# Reshaping a nanobody against a multicopper oxidase domain

The starting design is a nanobody with this sequence: EVQLVESGGGLVQAGGSLRLSCVASGITLEGNFNAWYRQPPGNERDWVATIFGDIPFYADSVKGRFTVSRDNAKNTLYLQMNSLEPEDTATYYCWDLENKIWGQGTLVTVSS

Its target comes from a multicopper oxidase domain-containing protein of the Terrabacteria group: MPTRVADRLERSGLLNATVDATRTITFDDDLTVSPHAFKIDNQTFDHDRVDIRAKLGSVEEWTLVNNTDDEHPFHIHINDFIVTSINGEPVMDPHLQDTAMIPARGRVTIRQRFEDFVGKWVMHCHILGHEDLGMMATVEIVR

This is the structural model for those sequences.
């Protein structure tokens, strides 16, 4: 349910915004190792690595590709996003959200504007076990 | 009422140390992204440090000299600033991402 802080004008602006960059981000697992590894862009989390660098003020469109047999609730701690498609099908009534379920063996496209958050932040799968086993990445917002 | 209140700023000689505190009320900092920003005189607000859980991140200009930490029992965010340089002179602000709220700021002046 949207609130007054989930501004309709901001969401409408995202629907019609010029997209400044696109990215494909993959979610994978490696069940052949112990403990199991859970990966974003084929890497486990590394505190000292910046995985994505985006400009403050830009609008980016990300395709989140799930190469695993598990659903993954994607979460990002920067700005809310809208989901524009699920498995290639347009979402007809998008809303601002901070978490989206990526279907098993499927994909989701999101769009977001990076506002107010210069610095380093994280994105991750919202399943605690997957996060703890590496399904987290660092996003840096720069001017 | 929700607020963040910074303290601990002041005048310090180059090479000195200060510890800033940010006390939260009306919200709980544990589990949130908390950050320190600073605004040098006549300049834009710059990122200093972020903490999420036990994971800290630092701007290159302060890495190795500043330490961000959080005391969940006191609902307080800290910034330990060592080896201060005149370039660290700024108003320092606390930020909570989840509630999108700034503190009032605390002035740090580093003299040579």
């Amino acid at each position: 349910m949207p609130t007054r802080v989930a501004d309709r004008l901001e969401r409408s602006g995202l629907l019609n915004a010029t997209v400044d960059a696109t990215r494909t981000i993959t979610f994978d697992d490696d069940l052949t190792v112990s403990p199991h590894a859970f990966k974003i862009d084929n890497q486990t989390f590394d505190h000292d690595r910046v995985d994505i660098r985006a400009k403050l003020g830009s609008v980016e469109e990300w395709t989140l590709v799930n190469n695993t047999d598990d659903e993954h609730p994607f979460h990002i701690h920067i700005n809310d996003f809208i989901v524009t498609s699920i498995n290639g099908e347009p979402v007809m009534d998008p809303h601002l959200q901070d978490t989206a379920m990526i279907p098993a063996r499927g994909r989701v496209t999101i769009r977001q504007r990076f506002e107010d958050f210069v610095g380093k932040w994280v994105m991750h799968c919202h399943i605690l076990g997957h996060e703890d086993l590496g399904m987290m990445a660092t996003v840096e917002i720069v001017r | 009422e929700v607020q963040l209140v910074e303290s601990g700023g002041g005048l310090v000689q180059a090479g000195g140390s200060l510890r800033l505190s940010c006390v939260a009320s009306g919200i709980t900092l544990e589990g949130n992204f908390n950050a320190w920003y600073r605004q040098p005189p006549g300049n834009e607000r710059d990122w200093v440090a972020t903490i999420f859980g036990d994971i800290p991140f630092y701007a290159d200009s302060v890495k190795g000299r500043f330490t961000v930490s959080r005391d969940n029992a006191k609902n307080t965010l800290y910034l330990q600033m060592n080896s201060l340089e005149p370039e660290d002179t700024a108003t320092y602000y606390c930020w909570d991402l989840e509630n999108k709220i700034w503190g009032q700021g605390t002035l740090v002046t580093v003299s040579s």

Every structure and binding outcome here is computed rather than measured. Numbering runs sequentially along each chain, not by an antibody scheme.

The nanobody's Phe33, Phe52 and Leu97 surround target His77, beside a strand carrying Lys120, Trp121 and Val122. Binder Trp47 and Phe57 lie against that strand, Ile55 meets target Phe45 and Met136, and Trp95 rests on target Phe117. Framework Glu44 and Asp46 form salt bridges with target Arg143.

## Phe33 to Asp, Phe52 to Trp

Q: What happens with an acid in CDR1 and a larger ring in CDR2?

A: Predicted affinity rises, and this becomes the working design. Asp33 gives up target Val122 but gains a hydrogen bond to His77. Trp52 keeps target His77 and Val122 while extending to His124 and Met136. Either swap could be responsible.

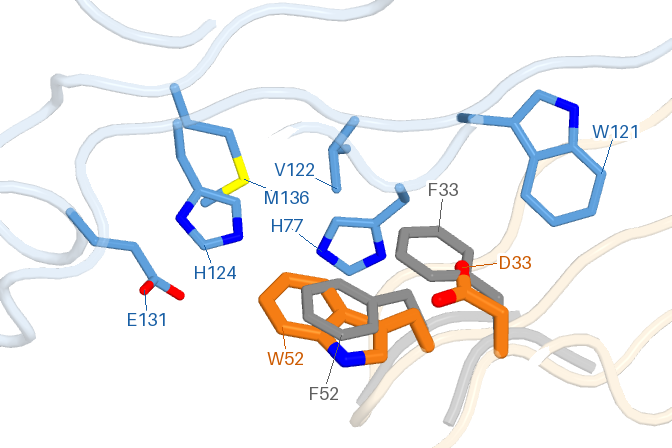
Phe33 to Asp and Phe52 to Trp, old side chains gray and new orange, with target His77, His124 and Met136 in blue. Dashes in these pictures mark polar contacts in a single prediction; the discussion ignores those that don't recur across predictions.

## Lys100 to Arg

Q: Does the choice of positive side chain matter here in CDR3?

A: Computed binding holds about level, so Lys100 stays. Lysine only grazes target Phe117, whereas arginine forms a salt bridge with target Asp116. Competition from water may offset that pairing.

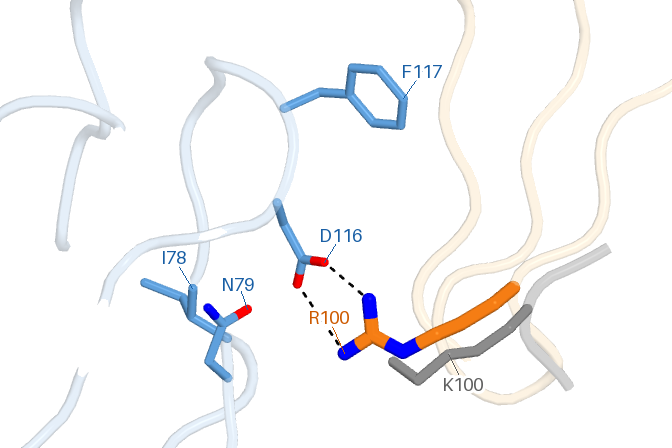
Lys100 to Arg, with target Asp116 and Phe117.

## Tyr58 to Phe

Q: What if this CDR2 ring loses its hydroxyl?

A: Predicted affinity hardly moves, and Tyr58 remains. Both rings merely brush target Lys120, suggesting the hydroxyl contributes little. A new hydrogen bond from binder Thr50 to that lysine's backbone brings no evident benefit.

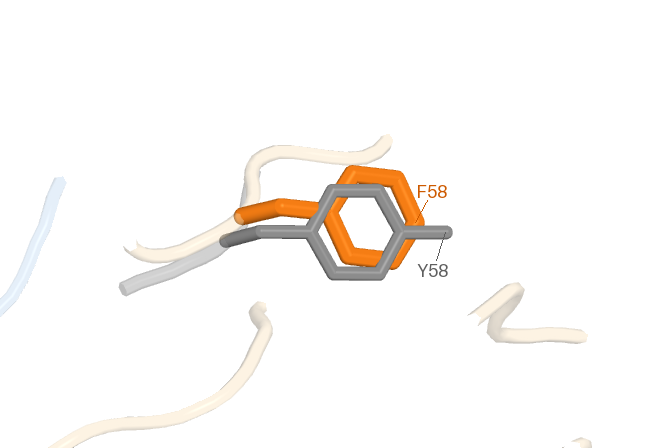
Tyr58 to Phe, with no target residue close enough to draw.

## Asp33 to Phe, Leu97 to Glu

Q: Can the acid move from CDR1 to CDR3?

A: The modelled interface deteriorates sharply, and neither swap is kept. Glu97 takes over hydrogen bonding to target His77 but loses leucine's contacts with target Phe117 and Trp121. Binder Trp95 and Thr50 also lose their contacts with these rings, so lost nonpolar packing may contribute.

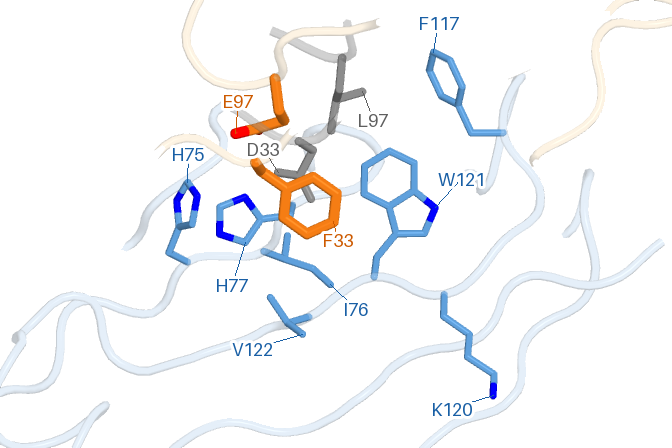
Asp33 to Phe and Leu97 to Glu, with target His77, Phe117 and Trp121.

## Trp52 to His, Leu97 to Trp

Q: What about less bulk in CDR2 and more in CDR3?

A: This design is predicted to bind worse and is dropped. His52 no longer reaches target His124 or Met136, while Trp97 trades target Trp121 for Ile78. Either loss could matter.

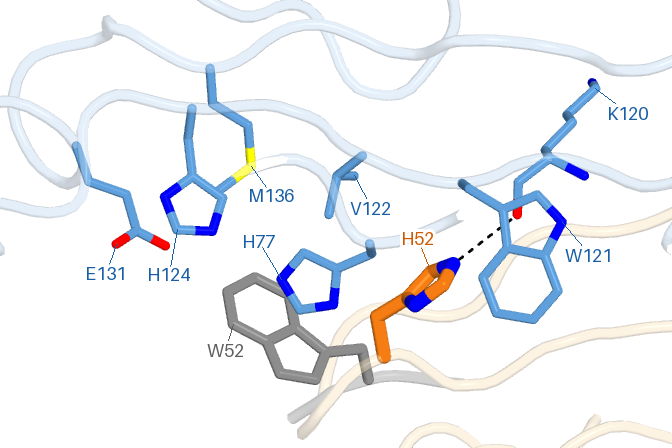
Trp52 to His, with target His77, His124 and Met136.

## Asp33 to Asn

Q: How does a neutral amide compare with the acid?

A: Computed binding goes down, so Asp33 stays. Asparagine preserves the hydrogen bond to target His77 and the contact with Trp121, and binder Glu98 adds a bond to that histidine. The contacts do not explain the decline; perhaps negative charge makes a better partner for histidine.

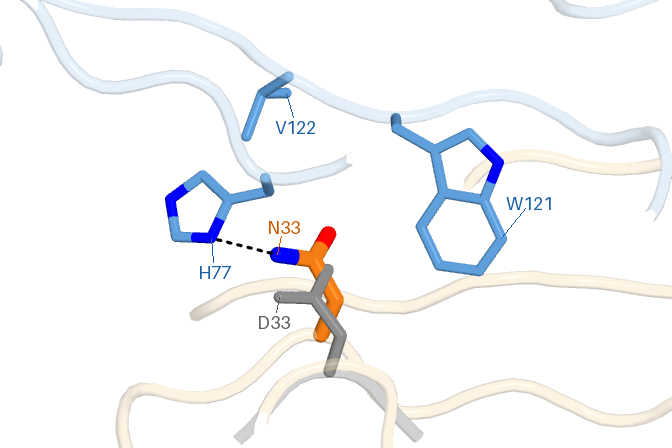
Asp33 to Asn, with target His77 and Trp121.

## Asp33 to Tyr, Leu97 to Ile

Q: What comes of pairing a polar ring with leucine's isomer?

A: Predicted affinity falls, leaving the working design unchanged. Tyr33 bonds to the backbone of target Val122 instead of to His77. Ile97 retains leucine's partners, which points toward the missing aspartate, though the swaps are not separated.

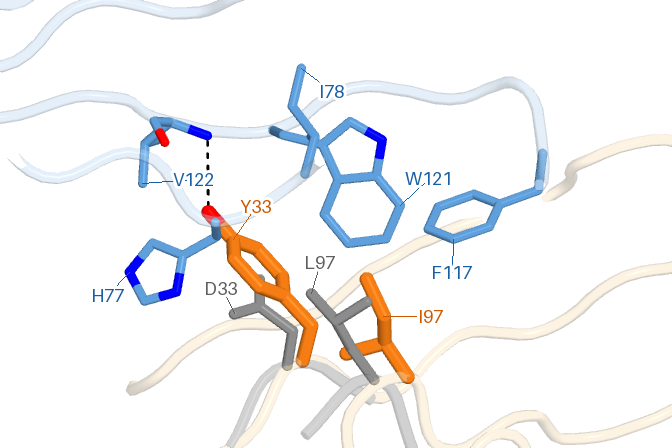
Asp33 to Tyr and Leu97 to Ile, with target His77, Phe117 and Val122.

## Asp33 to Leu

Q: And a nonpolar side chain shaped roughly like aspartate?

A: The modelled interface deteriorates, and Asp33 is retained. Leucine still lies against target His77 and Trp121 but cannot make the hydrogen bond. Filling the space appears insufficient.

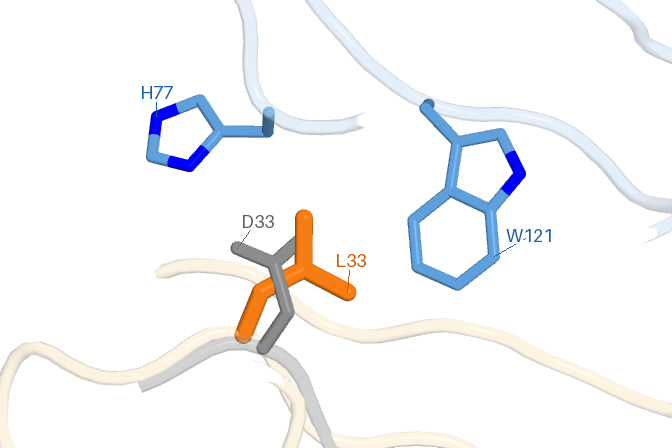
Asp33 to Leu, with target His77 and Trp121.

## Ile55 to Val, Phe57 to Leu

Q: What does trimming these nonpolar CDR2 residues do?

A: Computed binding is much the same, so the pair is not adopted. Val55 loses target Met136, Leu57 exchanges target Val122 for Trp121, and binder Pro56 loses its bond to target His47. New hydrogen bonds from binder Thr50 and Tyr58 to target Lys120 may compensate.

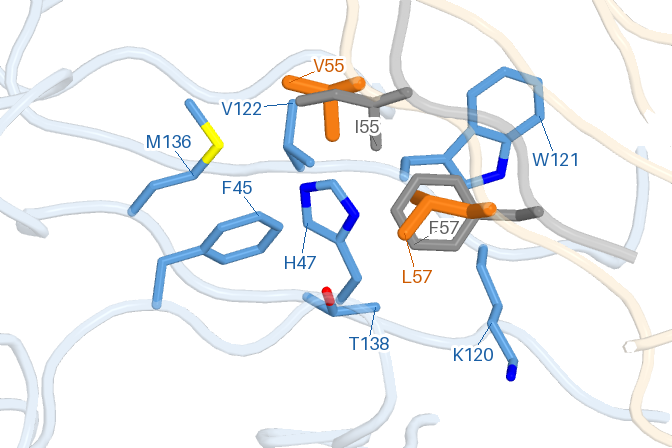
Ile55 to Val and Phe57 to Leu, with target Phe45, Lys120 and Met136.

## Leu97 to Gln, Lys100 to Ala

Q: How does CDR3 respond to gaining an amide and shedding a charge?

A: Predicted affinity falls, and both swaps are discarded. Gln97 bonds to the target backbone at His77 and Ile78 but leaves Phe117, while Ala100 has no steady partner. The new bonds may not repay the cost of taking an amide out of water.

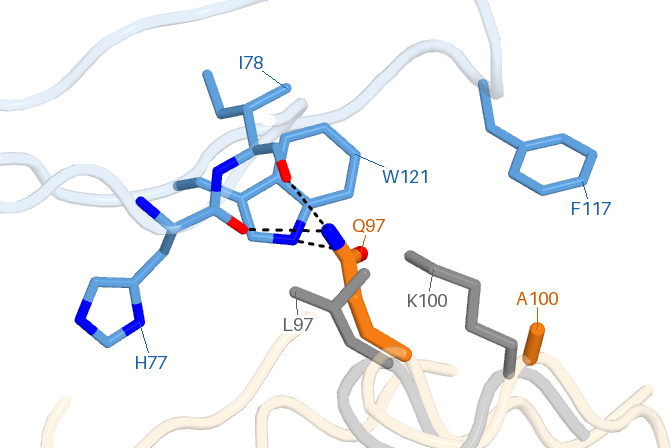
Leu97 to Gln and Lys100 to Ala, with target His77, Ile78 and Phe117.

## Pro56 to Thr

Q: What if threonine replaces the proline in CDR2?

A: The modelled interface improves, and Thr56 joins the working design. Its backbone keeps the hydrogen bond to target His47. Elsewhere, binder Thr50 bonds to the backbone of target Lys120, Phe57 reaches target Trp121, and Glu44 settles against target Arg143. Removing proline's constraint may let the loop seat better.

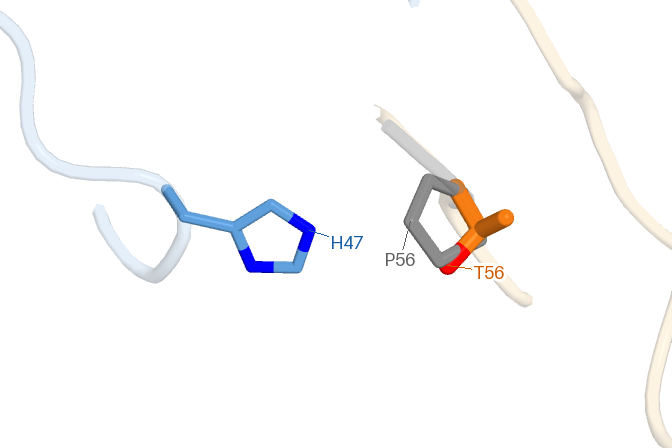
Pro56 to Thr, with target His47.

## Asp33 to Arg, Tyr58 to Ser

Q: What follows from reversing the CDR1 charge and shortening a CDR2 side chain?

A: Computed binding goes down steeply, and neither swap is carried forward. Arg33 still hydrogen bonds to target His77, while Ser58 loses a faint contact with target Lys120. Such small contact changes explain little, but a preference for negative charge at binder position 33 would fit.

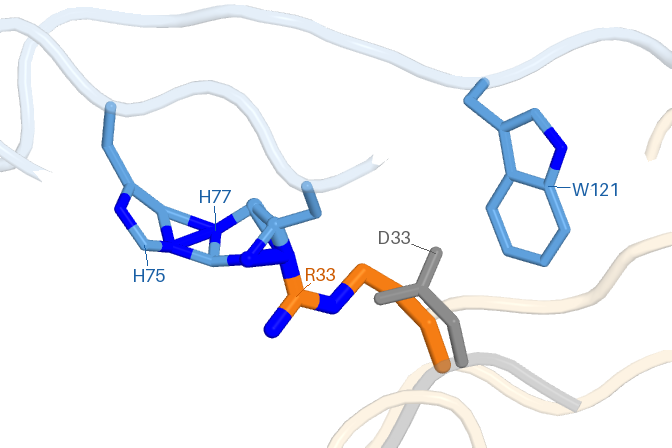
Asp33 to Arg, with target His75, His77 and Trp121.

## Phe57 to Leu, Trp95 to Leu

Q: What if leucines replace aromatic rings in CDR2 and CDR3?

A: The nanobody is predicted to bind far better, and both swaps enter the working design. Leu57 keeps target Lys120 and Trp121 but releases Val122 and Thr138; Leu95 still meets target Phe117. Binder Asp33 and Leu97 now reach target Ile78, giving up Trp121 and His77 respectively, and Tyr58's backbone bonds to target Lys120.

Smaller side chains may allow a closer fit. Leu57 brought no net gain alongside Val55, hinting at a role for Leu95, but neither is tested alone.

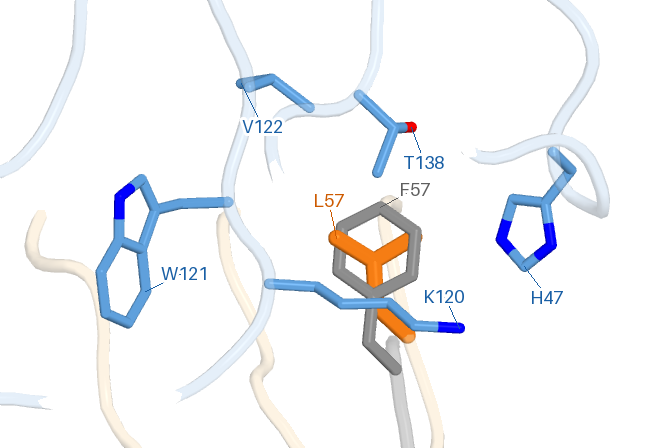
Phe57 to Leu, with target Lys120, Trp121, Val122 and Thr138.

## Ile55 to Phe, Leu97 to Lys

Q: How do a ring in CDR2 and a positive charge in CDR3 fare?

A: Predicted affinity falls a long way, so the working design stands. Phe55 adds target His47 and Val122, while Lys97 bonds to the backbone of target His77 but loses Ile78. Binder Thr50 and Tyr58 lose their bonds to target Lys120. Crowding, or a charge among nonpolar neighbours, could be responsible.

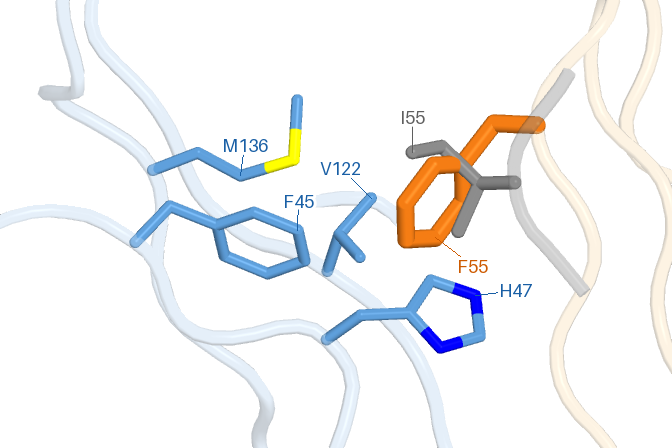
Ile55 to Phe, with target Phe45, His47, Val122 and Met136.

## Thr50 to Asp, Trp52 to Tyr

Q: What do an acid and a different ring do in CDR2?

A: Computed binding goes down, and both are set aside. Asp50 loses threonine's bond to the backbone of target Lys120. Tyr52 keeps only target His77, suggesting again that tryptophan's breadth is useful.

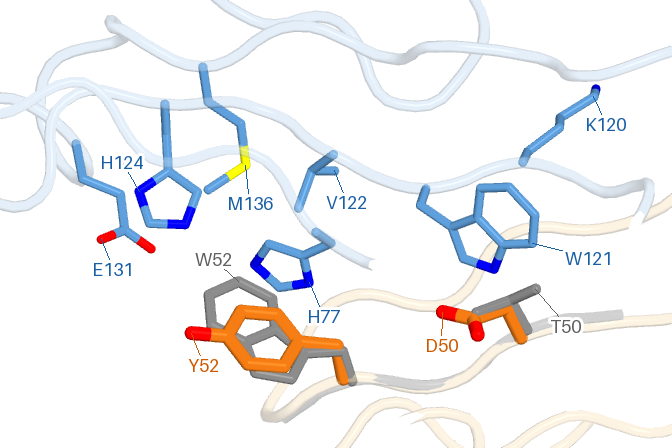
Thr50 to Asp and Trp52 to Tyr, with target His77, Lys120 and Met136.

## What this target wants

The best design carries Phe33 to Asp, Phe52 to Trp, Pro56 to Thr, Phe57 to Leu and Trp95 to Leu. It is predicted to bind far better than the start, with a confidently modelled interface.

Its sequence is: EVQLVESGGGLVQAGGSLRLSCVASGITLEGNDNAWYRQPPGNERDWVATIWGDITLYADSVKGRFTVSRDNAKNTLYLQMNSLEPEDTATYYCLDLENKIWGQGTLVTVSS

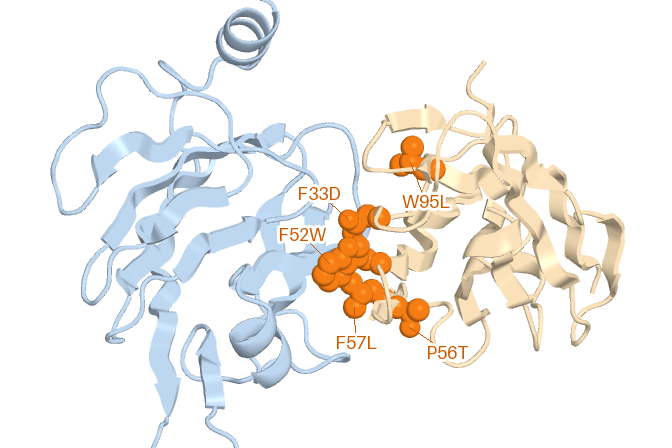
The final complex, target pale blue and binder pale orange, with side chains changed from the start as orange spheres.

The predictions most clearly favor aspartate at binder position 33, facing target His77; neither asparagine nor leucine matches it. They also favor threonine over proline at 56, beside target His47.

Less certainly, since the swaps come paired, they favor a broad tryptophan at 52 reaching target His124 and Met136, leucine at 57 against target Lys120 and Trp121, and leucines at 95 and 97 on the nonpolar patch around target Phe117.

Around this core, binder Thr50 and Tyr58 bond to target Lys120, Ile55 covers target Phe45 and Met136, and Tyr37 and Trp47 hold target Val118. Binder Asp46, Lys63 and Lys100 form salt bridges with target Arg143, Asp48 and Asp116 respectively.

The predictions argue against removing the binder's acid at 33 and, more tentatively, against shrinking the ring at 52 or placing a polar or charged side chain at 97, even when it adds a hydrogen bond.